# Side-chain edits in a minibinder against a DUF4145 domain-containing protein

The target, a DUF4145 domain-containing protein from Fructilactobacillus fructivorans, had the sequence: MNLHLWVYRKALEFLVKDFLSYLYPKEAGTIKNEWLGTCIKRLSTLNPILNANATMVTWIGNNSTHYNKLHPELNIDDLKKYLDVLTAYIAFYVQGKEGEKYIDEHSSKKK

The starting 91-residue minibinder was: MSLFKAFMEAVKLLDKLAEVESEEKVERYVRRAARGFFNFILLRRGQKPSIEAIKEKLDILRFLVEKYGDEEAEEYYKELEELYKKLKAKQ

Structure prediction before any mutation:
């Protein structure tokens, strides 16, 4: 069975950049053109629990579709785990932020 | 919970699709999956991505289910299809 690591890397790249653009809409143009490693550092600053994800993704972001040839000690199962953690974090964070927004918008009180 | 699983399962299916489709097509589907993830989250909290965007995701999932018969993809298709039906009924 062929393994297409570039698919998971592209999924991560689009997910991270979309999330950061959601958080910082005025910086979306800058984020679009940033190196993925820089974008992951932004996430780690937001929540340090994502630090292992940033390290793994930085290594992947320095390679295109052949990162296993440069870092044979890494494996796809670890990459999938970190992507899964990041995805869960983003879903939790966005749902929480939108819940806060809904409450604010439906409150009779200002602020 | 099913929301983040839907994204990861879509990515796994696109990995399988890469065996038979061009890199350019698969990358486009990956971009749409990531955008669909955010649209799906926003939809559940009252922000409304277009019904067309949700339908595009359903079409991709249906293709992958028919091609590979993946049981997990069938679960995500059913969940997203239920959401699509609810939105269509309100329109």
């Amino acid at each position: 069975m062929n393994l297409h690591l570039w698919v998971y890397r592209k999924a991560l790249e689009f997910l991270v950049k979309d999330f950061l653009s959601y958080l910082y809409p005025k910086e979306a143009g800058t984020i679009k053109n940033e190196w993925l490693g820089t974008c992951i550092k932004r996430l780690s600053t937001l929540n340090p629990i994502l630090n292992a994800n940033a390290t793994m993704v930085t290594w992947i972001g320095n390679n295109s579709t052949h990162y296993n040839k440069l870092h044979p000690e890494l494996n796809i199962d670890d990459l999938k785990k970190y992507l899964d953690v990041l995805t869960a974090y983003i879903a939790f964070y966005v749902q929480g932020k939108e819940g806060e927004k809904y409450i604010d918008e439906h409150s009779s009180k200002k602020k | 919970m099913s929301l983040f699983k839907a994204f990861m399962e879509a990515v796994k299916l696109l990995d399988k699709l890469a065996e038979v489709e061009s890199e350019e097509k698969v990358e486009r589907y990956v971009r749409r999956a990531a955008r669909g993830f955010f649209n799906f989250i926003l939809l559940r909290r009252g922000q409304k991505p277009s019904i067309e965007a949700i339908k595009e995701k359903l079409d991709i999932l249906r293709f992958l289910v028919e091609k590979y018969g993946d049981e997990e993809a069938e679960e995500y298709y059913k969940e997203l299809e239920e959401l699509y039906k609810k939105l269509k009924a309100k329109q």

The site was a helical surface of the target, running from His4, Trp6 and Tyr8 past Lys10 and Phe14 to Tyr22, flanked by Leu83 to Glu98. The binder met it with its first two helices. Each mutant was made from, and compared with, the best binder so far, termed the current lead. All structures and binding effects came from computation rather than measurement.

## Val11Ile/Val30Ile

Binder Val11 touched target Tyr8 and Ala11, while Val30 touched Lys10, Ala11 and Phe14. Carrying both edits, the binder showed improved predicted binding and became the current lead. Both isoleucines kept these contacts and Ile30 also reached target Val7, suggesting better filling of nonpolar space.

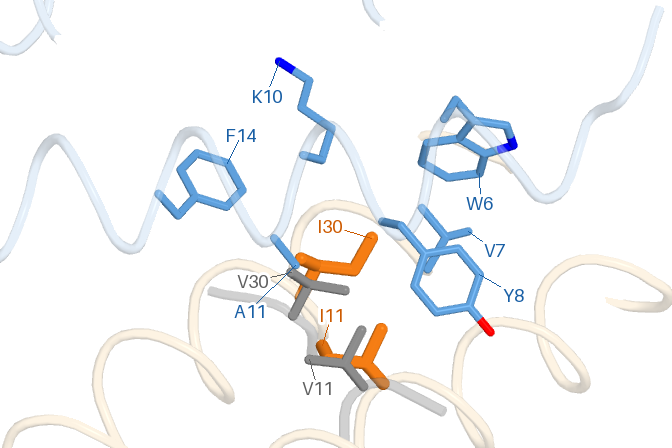
Val11Ile/Val30Ile near target Val7, Tyr8 and Phe14, with old side chains gray, new ones orange and target residues blue. The close-ups each come from a single predicted structure, whose polar contacts are dashed; the text counts only contacts that most of the models share.

## Asp15Leu/Ala18Tyr

Binder Asp15 hydrogen-bonded to target His4 and Tyr8, and Ala18 grazed His4, Trp6 and Val7. Predicted binding worsened sharply. The mutant could not be placed reliably, so crowding by the tyrosine remained conjecture.

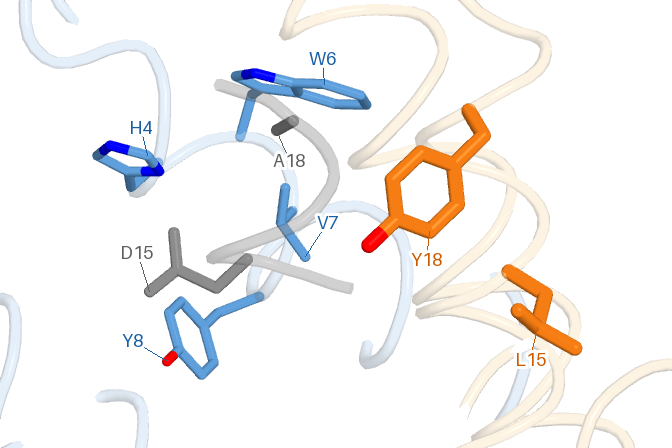
Asp15Leu/Ala18Tyr overlaid on the earlier pose, near target His4, Trp6 and Tyr8.

## Asp15Glu/Gln47Val

These edits lengthened binder Asp15, beside target His4 and Tyr8, and replaced loop residue Gln47, which lacked steady contacts. The complex's modelled stability was essentially unchanged, and neither edit was kept. Glu15 still touched both partners and hydrogen-bonded to Tyr8, while Val47 made no lasting contact.

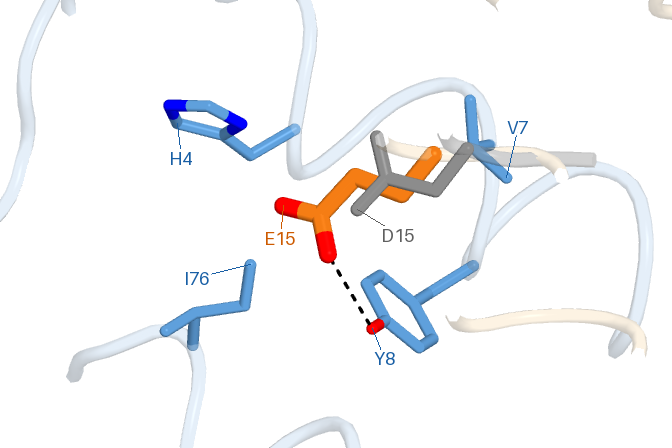
Asp15Glu beside target His4 and Tyr8.

## Phe7Ile/Asp15Glu

Asp15Glu was next paired with replacement of binder Phe7, which rested on target Leu15 and Thr87. The mutant was predicted to bind much more loosely. No dependable pose emerged, but the earlier tolerance of Glu15 pointed to the lost aromatic ring.

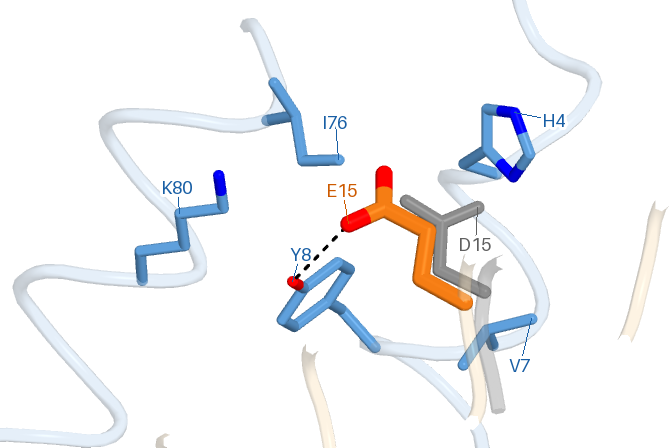
Asp15Glu with target His4, Tyr8 and Lys80.

## Asp15Glu/Arg45Ala

Here Asp15Glu accompanied truncation of binder Arg45, which only brushed target Gln95. According to the model, the pair probably boosted affinity greatly, and it entered the current lead. Glu15 hydrogen-bonded to target His4 and touched Val7 and Tyr8, while Ala45 met Val94. Binder Phe38 and Leu42 gained target Leu15 and Tyr22, respectively. Removing the long arginine may have let the helix settle closer, although neither edit was tested alone.

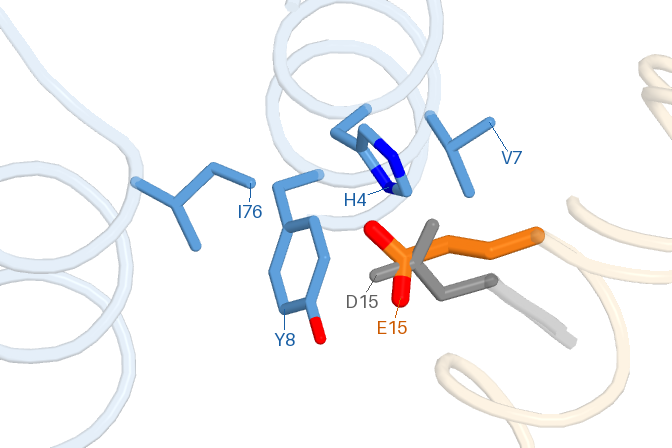
Asp15Glu among target His4, Val7 and Tyr8.

## Ile41Phe/Leu42Lys

Binder Ile41 lay against target Ile90 and Ala91, and Leu42 against Tyr22 and Val94. The computed change in binding was a large decrease. The binder shifted, with Phe41 touching target Ala91 and Gln95 and Lys42 scarcely reaching Val94. Added bulk, charge or both probably suited this nonpolar patch poorly.

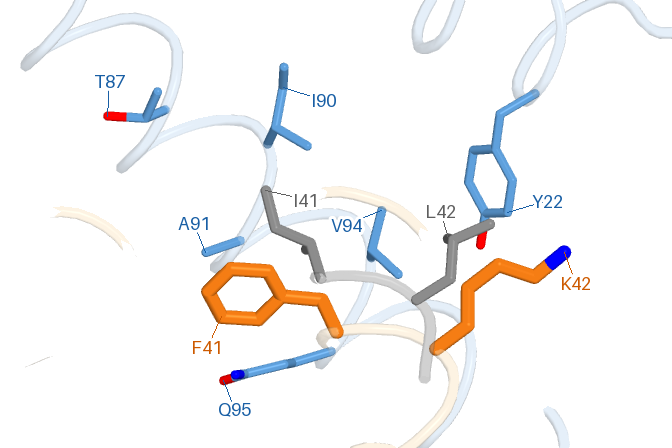
Ile41Phe/Leu42Lys near target Tyr22, Ile90, Ala91 and Val94.

## Ile41Phe/Gln47Val

Binder Ile41 was replaced again, together with Gln47, which now skimmed target Tyr22 and Glu98. With these edits, the binder was severely impaired in predicted binding. Val47 touched target Glu98, while Phe41 again lost Ile90, suggesting that a rigid ring fitted worse than branched isoleucine.

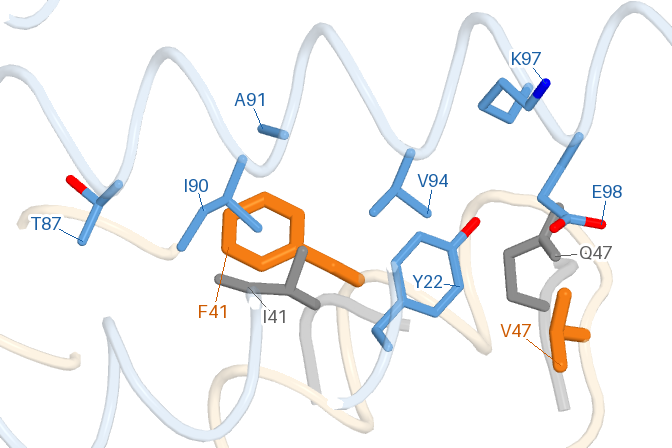
Ile41Phe/Gln47Val near target Ile90, Ala91 and Glu98.

## Glu23Val/Arg31Leu

Binder Glu23 leaned on target Trp6, and Arg31 on Phe14. Modelled binding deteriorated greatly. Both replacements kept their aromatic partners, so the contacts did not explain the loss.

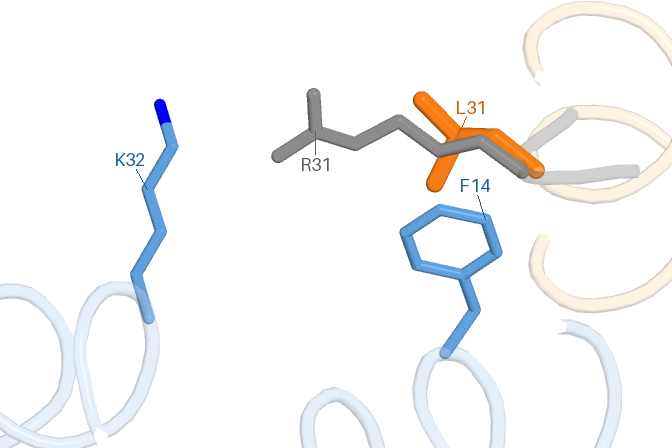
Arg31Leu with target Phe14 and Lys32.

## Glu15Met

Binder Glu15 hydrogen-bonded to target His4 and also touched Val7 and Tyr8. The edit was predicted to stabilize the complex and joined the current lead. Met15 retained all three partners without the hydrogen bond, while binder Glu23 and Gln47 gained hydrogen bonds to target Trp6 and Tyr22, respectively. A flexible, uncharged chain was plausibly easier to bury here than a carboxylate.

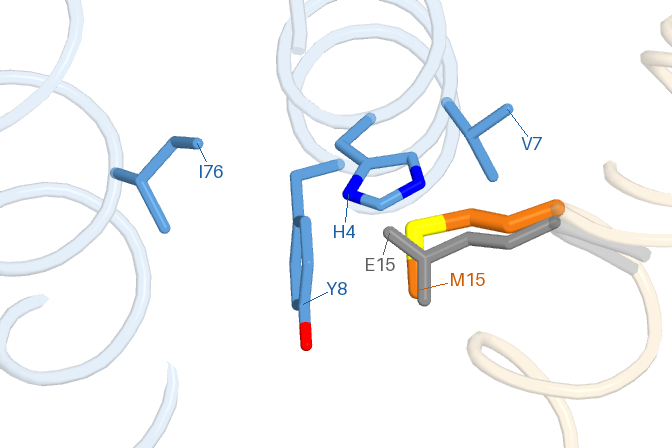
Glu15Met beside target His4, Val7 and Tyr8.

## Glu27Phe/Arg31Ile

Binder Glu27 formed a salt bridge with target Lys10 and, like binder Arg31, touched target Phe14. The mutant was expected to bind far more weakly. Its placement was uncertain, but removing the lysine's charged partner may have contributed.

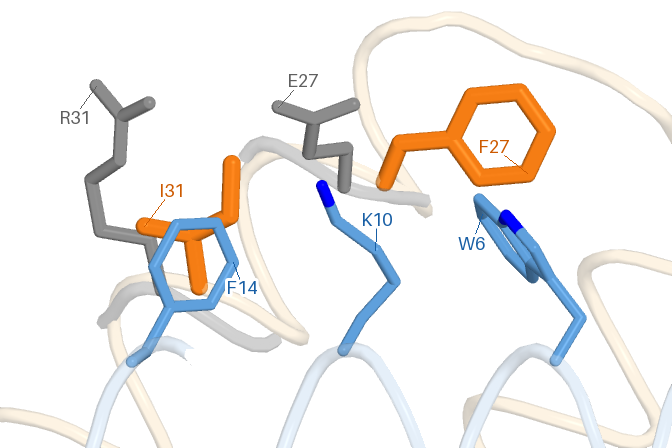
Glu27Phe/Arg31Ile overlaid on the earlier pose, near target Lys10 and Phe14.

## Ile30Ala/Gly46Ala

Binder Ile30 sat among target Trp6, Val7, Lys10, Ala11 and Phe14, whereas Gly46 grazed Glu98. The model indicated that the pair probably lowered affinity steeply. The binder moved, and Ala30 only brushed target Ala11 and Phe14. Lost packing was a likely cause, though replacing glycine could also have strained the loop.

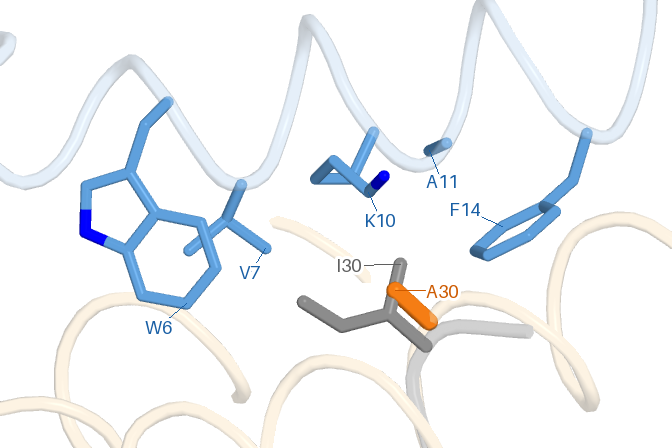
Ile30Ala among target Trp6, Ala11 and Phe14.

## Phe4Trp/Ala18Gly

Binder Phe4 covered target Leu83, Asp84 and Thr87, and Ala18 lightly touched Leu3 and Val7. Computed binding showed a large decrease. No trustworthy pose was available to distinguish an oversized tryptophan from a helix loosened by glycine.

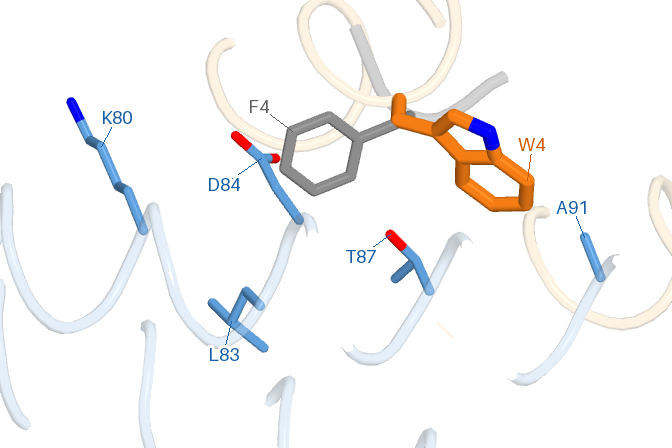
Phe4Trp near target Leu83, Asp84 and Thr87.

## Phe4Asp/Ala34Val

Binder Phe4 was next replaced alongside Ala34, which touched target Phe14. Carrying these edits, the binder was impaired in predicted binding, though not drastically. Val34 added target Leu15 and Asp18, but Asp4 sat near target Asp84, and the salt bridge to Lys10 disappeared. Charge repulsion and lost interactions may have outweighed the added contacts.

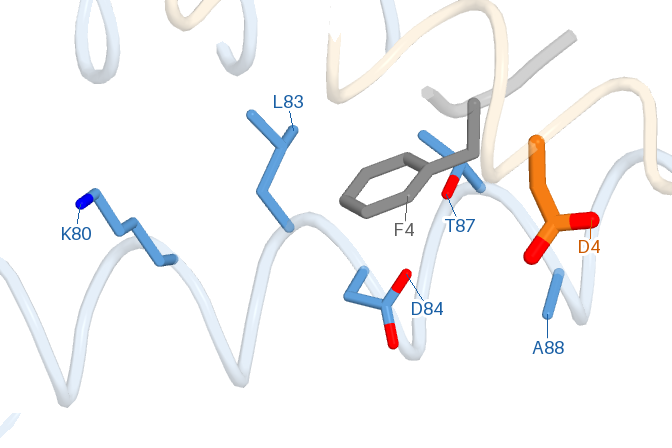
Phe4Asp near target Asp84, Thr87 and Ala88.

## Glu27Trp/Ala34Pro

Binder Glu27 and Ala34 both touched target Phe14, the glutamate also pairing with Lys10. Predicted binding worsened drastically. No reliable pose was found; salt-bridge loss and helix disruption by proline were both plausible causes.

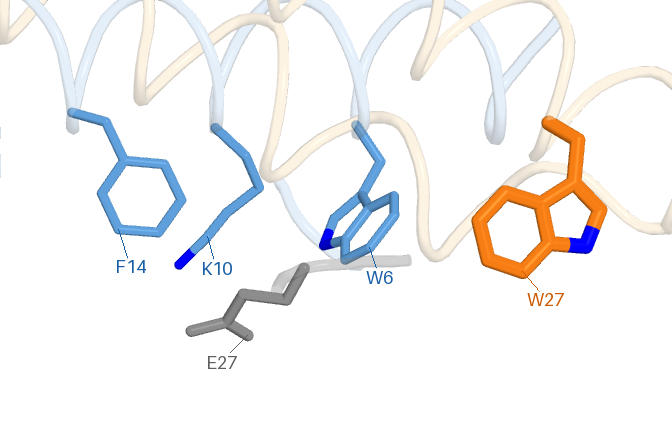
Glu27Trp overlaid on the earlier pose, near target Trp6, Lys10 and Phe14.

## Met15Gln/Phe38Leu

Binder Met15 contacted target His4, Val7 and Tyr8, while Phe38 spanned Leu15, Asp18, Phe19, Tyr22 and Ile90. The edits strongly destabilized the modelled complex. In a shifted pose, Gln15 kept its position's partners and added hydrogen bonds, but Leu38 retained only target Asp18, making the missing ring the likelier cause.

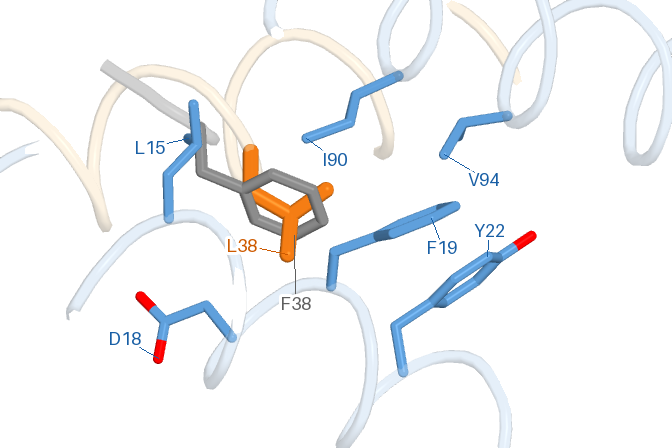
Phe38Leu among target Leu15, Asp18, Phe19 and Tyr22.

## Glu23Tyr/Gln47Glu

Binder Glu23 hydrogen-bonded to target Trp6, and Gln47 to Tyr22 and the Val94 backbone. The mutant was predicted to bind much less tightly. Tyr23 touched target Met1, Leu3 and Trp6, the binder shifted, and Glu47 lost steady contact. Tyrosine's bulk or repulsion between binder Glu47 and target Glu98 may have been responsible.

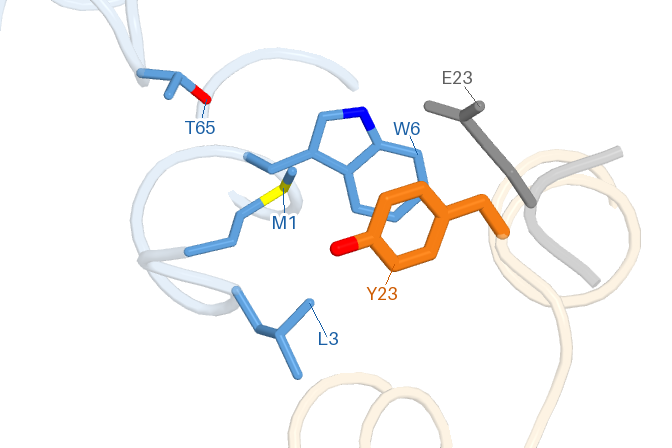
Glu23Tyr near target Met1, Leu3 and Trp6.

## Val26Leu/Ala34Tyr

Binder Val26 rested on target Trp6, and Ala34 on Phe14. By the model's estimate, these enlargements probably reduced affinity greatly. The pose was unresolved, but tyrosine may have been too large for the space beside target Phe14.

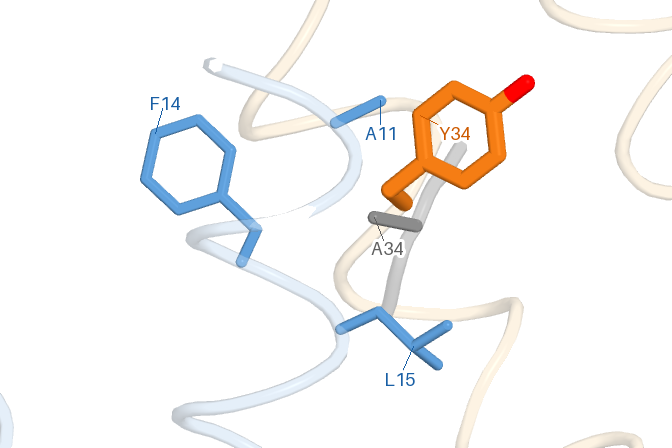
Ala34Tyr beside target Ala11, Phe14 and Leu15.

## Gln47Ala

This edit removed the binder amide that hydrogen-bonded to target Tyr22 and Val94. The computed change in binding was negligible, and the current lead stood. Ala47 touched only target Glu98, implying that those bonds contributed little, perhaps because water could replace them.

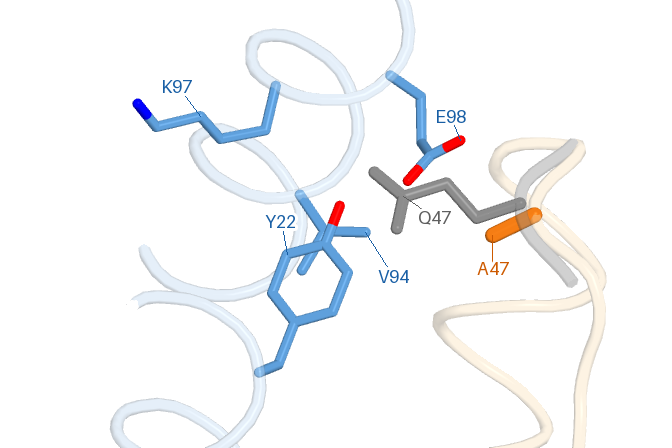
Gln47Ala near target Tyr22, Val94 and Glu98.

## The final design and the target's preferences

The best design carried Val11Ile/Asp15Met/Val30Ile/Arg45Ala and was predicted to bind far better than the start, through a confidently modelled interface. Its sequence was: MSLFKAFMEAIKLLMKLAEVESEEKVERYIRRAARGFFNFILLRAGQKPSIEAIKEKLDILRFLVEKYGDEEAEEYYKELEELYKKLKAKQ

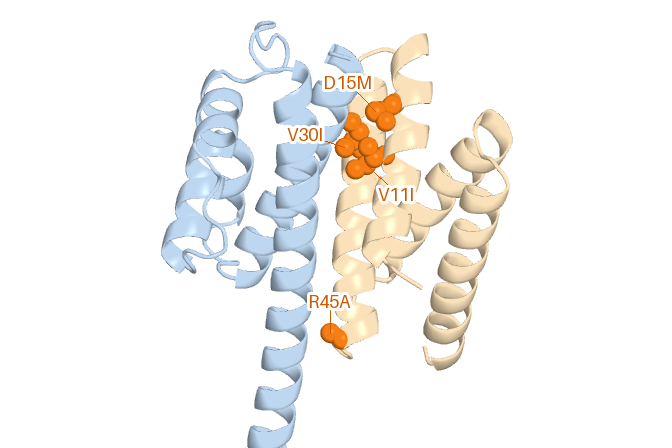
The final complex, with the target pale blue, the binder pale orange and side chains differing from the start as orange spheres.

The predictions favored closely fitted nonpolar side chains: binder Met15 against target His4, Val7 and Tyr8, and isoleucines at binder positions 11 and 30 around target Ala11. Inferences from paired edits also supported phenylalanine at binder positions 4, 7 and 38, aliphatic residues at 41 and 42, small residues at 34 and 45, and glutamate at 27 opposite target Lys10. Binder position 47 needed no hydrogen-bonding side chain.

The same paired evidence argued against shrinking binder Ile30 or Phe38, introducing rings at 18, 34 or 41, placing an acid beside target Asp84, or replacing the binder's charged residues at 23, 27 and 31 with hydrophobic ones.